Tuning a nanobody against a Shewanella DUF4440 protein

The target was a DUF4440 domain-containing protein from Shewanella, and the sequence used may be a single domain of it. The site lay mostly on the helices near its N-terminus, with some help from nearby loops and a strand. All structures and binding outcomes here were computed, and none came from an experiment.

Target sequence: MRQTIIELELALLSPEVRCDANVLDELIHADFLEVGATGMSFGKPEVLARLPKEKPPAFKISDMQYRLLSENLAQLNYRACFKPVNEVDKRYSLRTSLWKCDGGRWQMIYHQGTPCAPFF

Starting nanobody: QVQLVESGGALVQPGGSLRLSCAASGRTSSINVMRWYRQAPGKEREWVAYIRLIVGLILYEDSVKGRFTISRDDARNTVYLQMNSLKPEDTAVYYCAAGTFTELLEFKYWGQGTQVTVSS

Here is the predicted structure of the unmutated complex.
Amino acid sequence: MRQTIIELELALLSPEVRCDANVLDELIHADFLEVGATGMSFGKPEVLARLPKEKPPAFKISDMQYRLLSENLAQLNYRACFKPVNEVDKRYSLRTSLWKCDGGRWQMIYHQGTPCAPFF
Amino acid sequence: QVQLVESGGALVQPGGSLRLSCAASGRTSSINVMRWYRQAPGKEREWVAYIRLIVGLILYEDSVKGRFTISRDDARNTVYLQMNSLKPEDTAVYYCAAGTFTELLEFKYWGQGTQVTVSS
């Protein structure tokens, strides 16, 4: 289960998945909420419209932590860094995702990135 | 620490079929994603097929959907690309590439490639 949830998170970061609307619809919960670095919130319709048009950042992730909060609710926390297009410096963030299981299918129901100081 | 070897490339007539193999050796347990790429003379390398091994997610590039099928034999650490209804436009060197969970856009391991030529 731990490895399944981690792999689903990594799939959503993959360019091939981000460009496939059917797979995105399968992986993202109807009640999905994302809180962005600017404090703005986005739901599933906004994310499905955005991800196929985005050039995926070259994310490097580390320090993946997994918590099973209930039989049907899992939490991921990890460190991420990437270099935005047209910028010299990398940006660092701490990431939180919640995955909910409905009818045997895991879907991301929450994601939040918190900007942070560089880590080593 | 992982080596990939492609095989099965050949000269084939339009409408024909080929099966390519990508055999992995070494520390293969660290691999969680495999891709097939191709590069035609004078063109940029393009992805062809994608598989996330633990969750079994498979995707194809649009021009090969319905004609190409990716499969695997875990006992032999081998991924296959079955190519049917081949066209002259499929002429290229085909590469397999593999990645670990931390390198989302970079593929750490590449094969040397196998030549597929579709012509009469």

In the starting model, two target glutamates had charged partners: E7 formed a salt bridge with binder R52 in CDR2, and E16 with binder R35 in CDR1. Binder Y50 hydrogen-bonded to target S14, while hydrophobic side chains from CDR2 and CDR3 covered target residues including L10, L13, V17, V23 and I61. Every mutation below was in the nanobody, and each design was built on and compared with the best one so far, the incumbent.

With L57Y in CDR2, predicted binding to the target stayed about where it was. The leucine had touched only target V23, and the tyrosine also reached L8 and L27. There was evidently room for a ring, but the wider contact brought no clear benefit, so the starting design remained the incumbent.

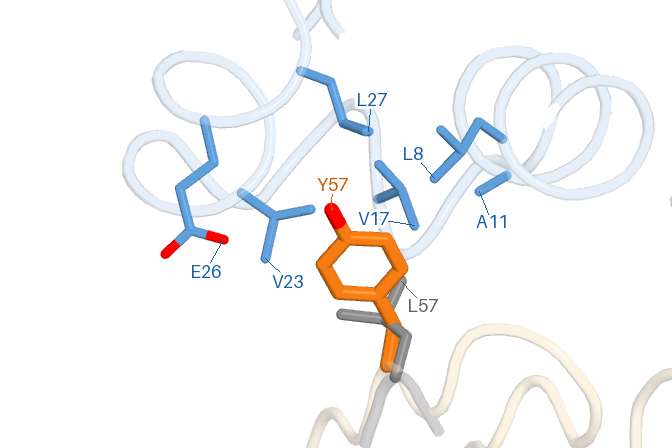
L57Y beside target L8, A11, V17, V23, E26 and L27, with the old side chain gray, the new one orange and target residues blue, as in all the close-ups. The close-ups each come from a single predicted structure, whose polar contacts are dashed; a bond that most other predictions lack is treated as absent in the text.

Under Y50F and F101Y, predicted affinity moved downward. Binder Y50 had hydrogen-bonded to target S14, and binder F101 had rested against target L10 and I61. The variant could not be placed reliably. Removing a bonding hydroxyl or adding one beside hydrophobic residues could each have hurt, and neither mutation was kept.

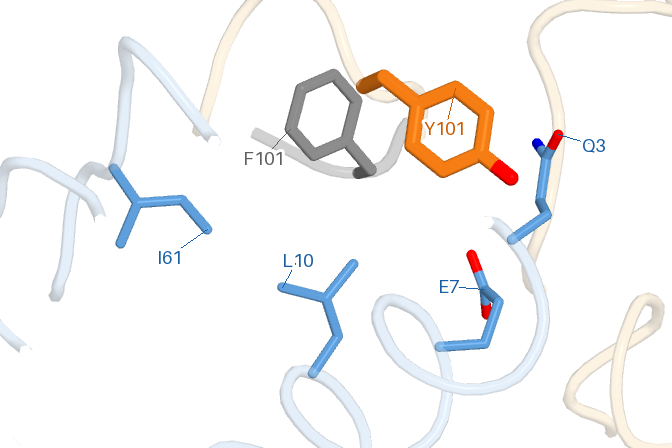
F101Y, laid onto the incumbent's pose, near target Q3, E7, L10 and I61.

For the design with Y50R and L104I, computed affinity declined. It replaced the ring lying against target S14, E16 and V17 with a flexible cation, and reshaped the CDR3 leucine that met target L10 and L13. No trustworthy binding geometry emerged to show which mattered more.

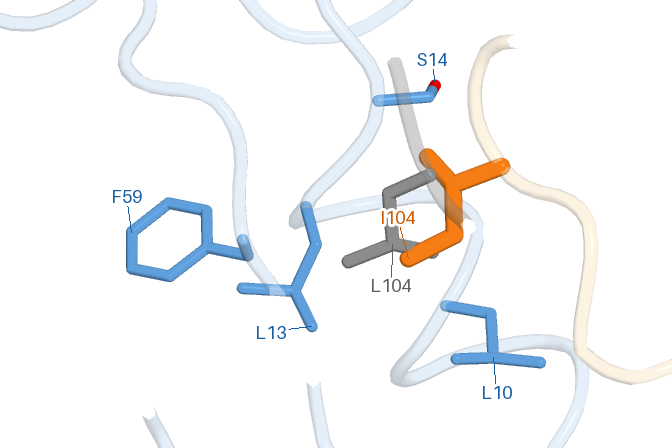
L104I with target L10, L13, S14 and F59.

The T102W mutant was predicted to be affinity-reducing. This CDR3 threonine had only grazed target F59, K60 and I61, so it had little contact to lose. Tryptophan may have been too bulky for that edge of the interface, though the modelled complex was too uncertain to confirm it.

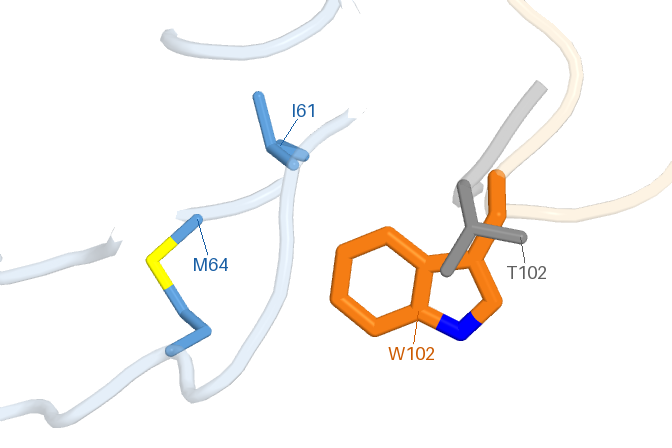
T102W near target I61 and M64.

Under V55I, interaction with the target was predicted to be favoured. The CDR2 valine had sat against target T4 and E7, and isoleucine kept both while reaching L8. One extra carbon probably filled a little hydrophobic space along the helix without giving up the branched shape. This design became the incumbent.

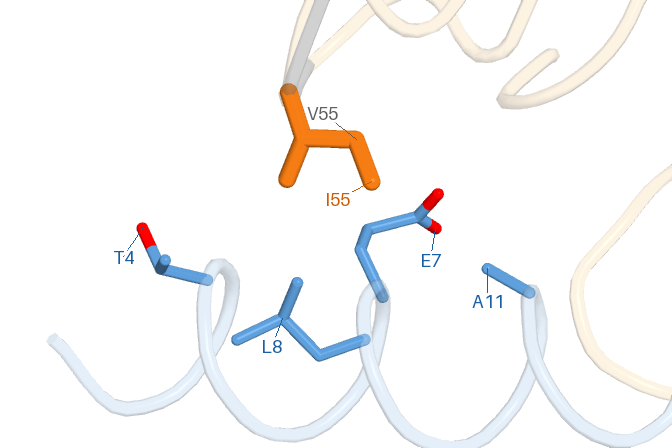
V55I beside target T4, E7, L8 and A11.

With N32S, I54L and T102E, the modelled complex seemed more tightly bound. Binder S32 gave up the asparagine's hydrogen bond to target E7, L54 touched target Q3 as well as E7, and binder E102 made no lasting contact. CDR3 also resettled: F101 gained target Q3, L105 traded target P15 for L10 and L13, and L104 left L13. Binder Y50 lost target V17. The credit could not be divided among the mutations, and all three were carried forward.

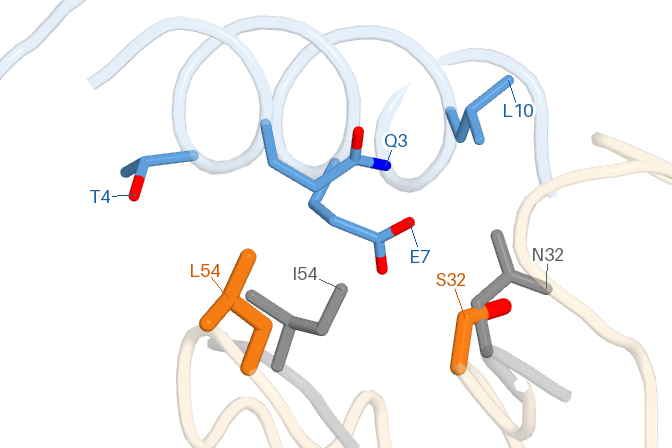
I54L and N32S with target Q3, T4, E7 and L10.

When R52E, L104V and E106I were made together, predicted binding went down sharply. No dependable pose was found, but the charge reversal was a natural suspect, since it put an acid where arginine had paired with target E7. The design also shortened a leucine lying on target L10 and I61 and removed a glutamate that had brushed target K60.

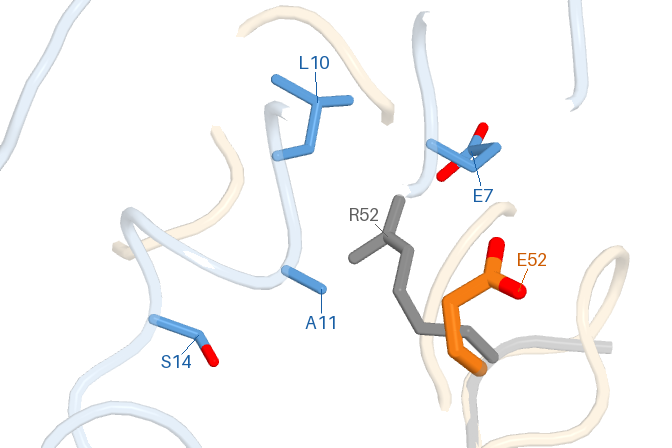
R52E near target E7, L10, A11 and S14.

Under S32R and R52N, computed affinity moved far downward. Binder R32 took over the salt bridge to target E7, and N52 hydrogen-bonded to the same glutamate. However, position 52 no longer covered target L10 and A11, and binder Y50 lost its hold on target S14. Supplying the charge from another position apparently could not replace everything R52 had done.

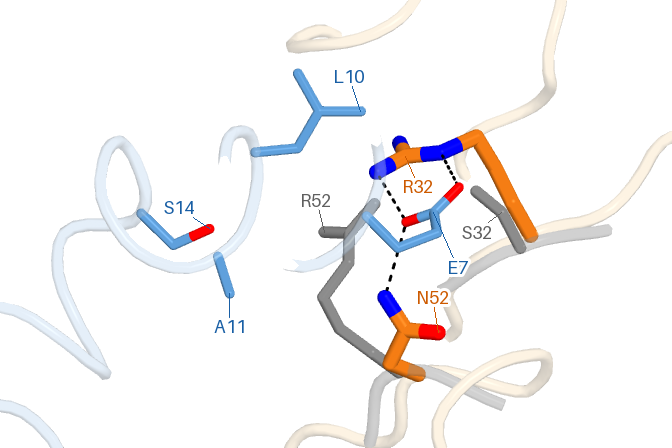
R52N and S32R with target E7, L10, A11 and S14.

For the design with L53F and E103S, predicted affinity improved. Neither position, one in CDR2 and one in CDR3, touched the target consistently before or after. Binder R52 shifted its packing from target A11 to E7, but the contacts did not really explain the gain. Both mutations joined the incumbent.

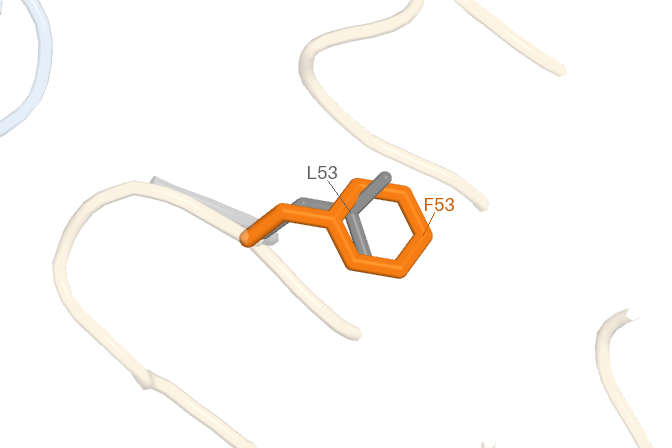
L53F, with no target residue near enough to be drawn.

The mutant carrying Y50D and L54F was predicted to be strongly affinity-reducing. Binder D50 lost the tyrosine's hydrogen bond and packing, and sat close to target E16, where like charges would be expected to repel. Binder F54 kept target Q3 but lost E7, while R52 shifted its packing from target E7 and L10 to A11 and hydrogen-bonded to S14. Repulsion was a plausible cause, though it was not tested alone.

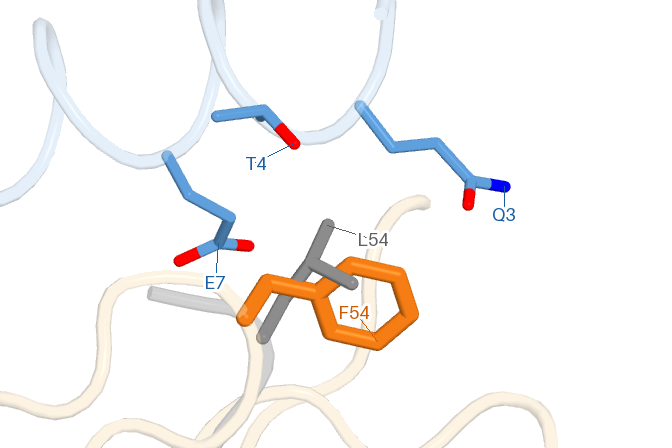
L54F beside target Q3, T4 and E7.

Under R35Y, L54Q and L104Y, the interaction was predicted to be disfavoured. There were new contacts, including a hydrogen bond from binder Q54 to target T4 and packing between Y104 and target M64. However, binder Y35 could only lean on target E16 where arginine had formed a salt bridge, and Y50 lost its bond to target S14. Those polar losses may have outweighed the additions.

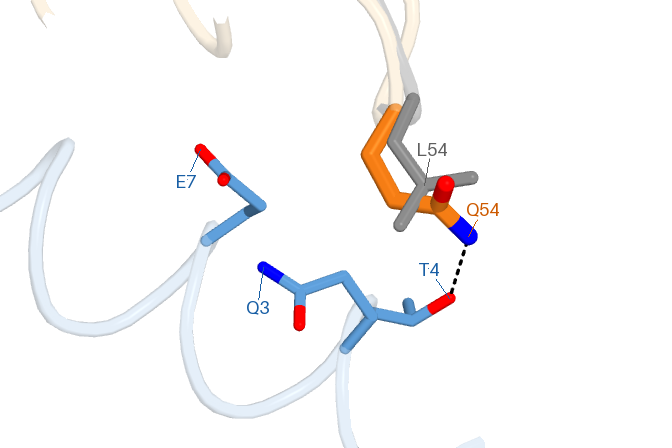
L54Q beside target Q3, T4 and E7.

With R35S and L54G, the complex seemed far more loosely bound in the prediction. Serine removed the charged partner of target E16, and glycine removed the side chain that had covered target Q3 and E7, perhaps loosening CDR2 too. That reading rested on the incumbent's contacts, since the variant's placement was uncertain.

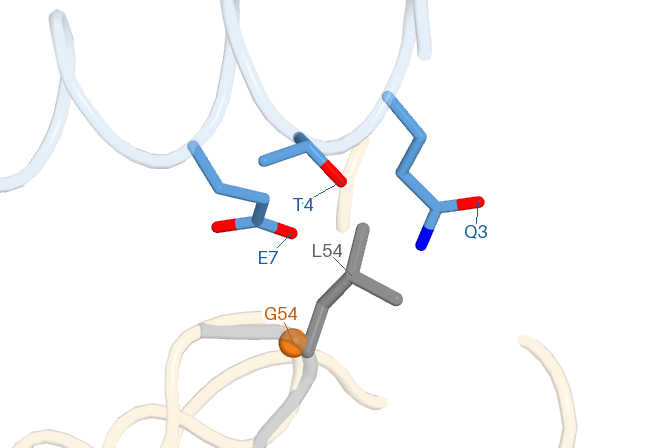
L54G with target Q3, T4 and E7.

When R52K was made alone, predicted binding went down. Lysine kept the salt bridge and packing with target E7, but touched A11 instead of L10. This single mutation suggested that positive charge was only part of the job. Arginine's longer reach and flat guanidinium group probably suited the surface between target E7 and L10 better.

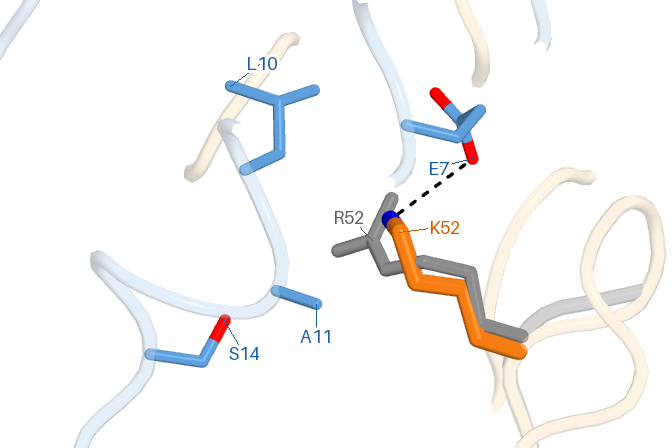
R52K near target E7, L10, A11 and S14.

Under Y50D, L57R and L104I, modelled affinity moved steeply downward. Judging from the incumbent, the design put an acid near target E16 and a cation against hydrophobic V23, and altered the side chain on target L10 and I61. It gave no convincing complex in which to check those possible costs.

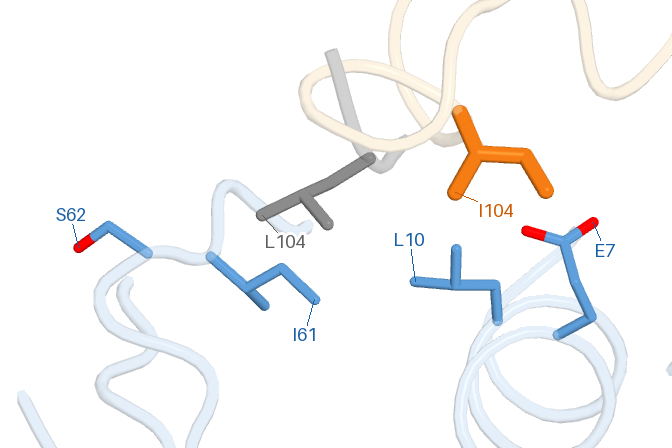
L104I, laid onto the incumbent's pose, with target E7, L10, I61 and S62.

For the design with I55W and F101K, predicted affinity declined greatly. Binder I55 had fitted against target E7 and L8, and F101 against target Q3 and E7. Tryptophan may have overfilled a spot that suited isoleucine, and lysine lacked the broad face of the ring it replaced. The new contacts could not be established.

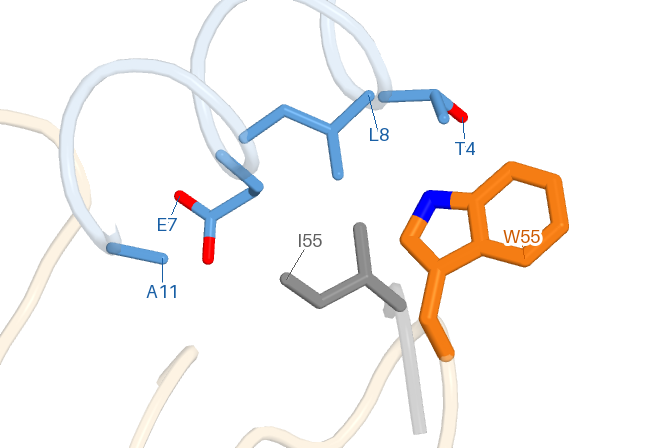
I55W, laid onto the incumbent's pose, near target T4, E7, L8 and A11.

The combination of S32R, L57Y and F101L was computed to be strongly affinity-reducing. Binder R32 added a salt bridge to target E7 and Y57 spread over target A11, V23 and L27, but L101 only skimmed the helix on which phenylalanine had rested. L57Y had been roughly neutral in the starting design, so suspicion fell more on the other two mutations.

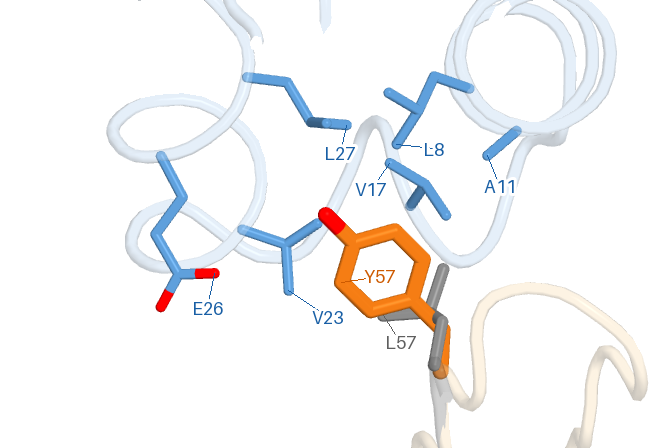
L57Y with target L8, A11, V17, V23, E26 and L27.

Under R52M, L59K and L104V, the interaction was predicted to be heavily disfavoured. Methionine covered target E7, L10 and A11 but could not form the salt bridge. Binder K59 paired with target D20 at the expense of the leucine's packing on E16 and V17. Binder V104 and L105 both lost target I61, and L105 also left L10. New hydrogen bonds to target E7, from binder S32 and the L54 backbone, apparently did not compensate.

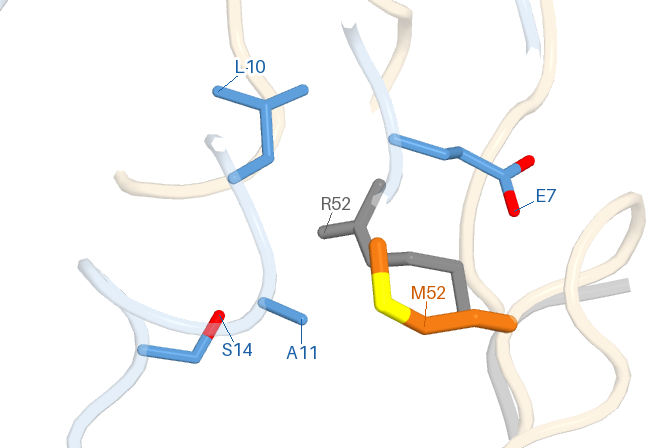
R52M beside target E7, L10, A11 and S14.

With R52I, L54I and L104F, the modelled complex seemed much more loosely bound. Target E7 again lost its salt bridge, taking backbone hydrogen bonds from binder I54 and I55 instead. Binder F104 kept target L10 but not I61, and L105 lost both. As in the previous design, losing the charge pair and part of the CDR3 packing could each have contributed.

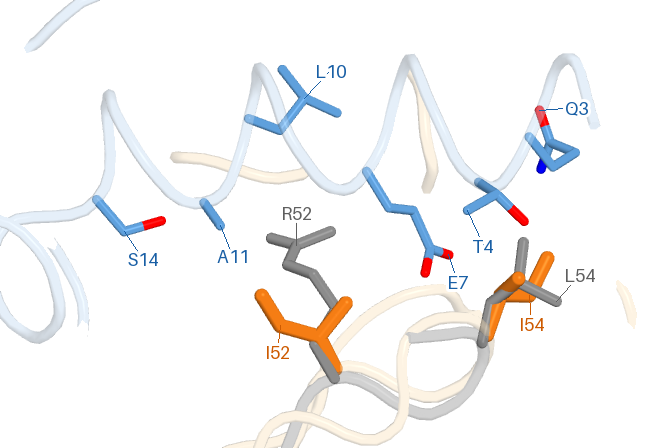
L54I and R52I with target Q3, T4, E7, L10, A11 and S14.

When L57R was made alone, predicted binding went down a long way. Arginine still touched target V23 and even added a salt bridge to target E26, so the contacts did not account for the drop. Since leucine and tyrosine had both been tolerated, one possibility was that stripping water from a charged group beside this hydrophobic patch cost more than the bridge returned.

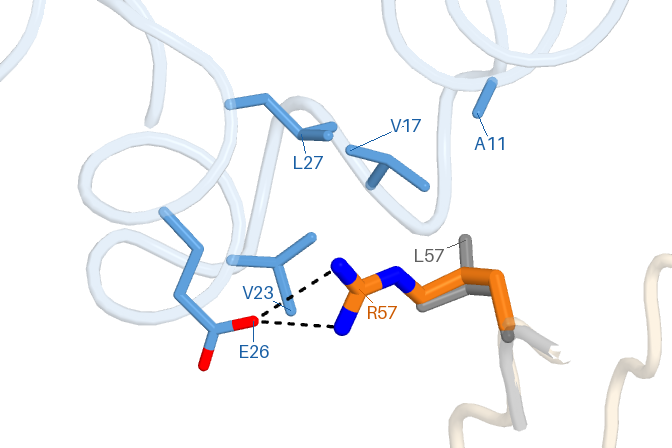
L57R near target A11, V17, V23, E26 and L27.

The best design overall was therefore the incumbent carrying N32S, L53F, I54L, V55I, T102E and E103S. Its predicted binding ranked far above that of the start, and its interface was modelled with confidence.

Final nanobody: QVQLVESGGALVQPGGSLRLSCAASGRTSSISVMRWYRQAPGKEREWVAYIRFLIGLILYEDSVKGRFTISRDDARNTVYLQMNSLKPEDTAVYYCAAGTFESLLEFKYWGQGTQVTVSS

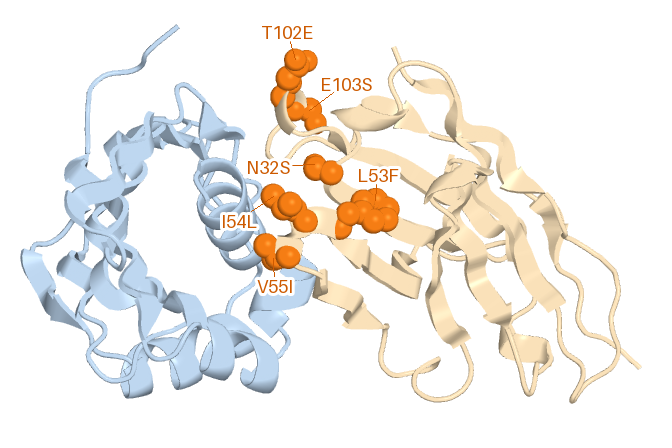
The whole final complex, with the target pale blue, the binder pale orange and the side chains that differ from the start as orange spheres.

Taken together, the predictions favoured a binder that met the target's polar groups from particular positions: arginine at 52 for target E7, arginine at 35 for target E16, and tyrosine at 50 for target S14. The evidence was cleanest for R52, where even lysine fell short. Every design that changed R35 or Y50 also ranked lower, but always with other mutations present.

Around those residues, the predictions favoured well-fitting hydrophobic side chains. In CDR2, that meant L54 on target Q3 and E7, I55 reaching target L8, leucine or tyrosine at 57 on target V23, and L59 on target E16 and V17, with framework W47 also against E16. In CDR3, it meant F101 on target Q3 and E7, with L104 and L105 covering the target patch of L10, L13, F59 and I61. Only V55I was shown to help by itself, while S32, F53, L54, E102 and S103 arrived in groups.

The predictions argued against arginine at binder position 57 and tryptophan at 102. Less directly, they argued against acids at 50 or 52 facing the target's glutamates, arginine at 32, a very bulky residue at 55, and replacing F101 or L104. An added salt bridge was a poor guide on this surface, since designs that gained one from binder position 32, 57 or 59 were all predicted to bind much more weakly.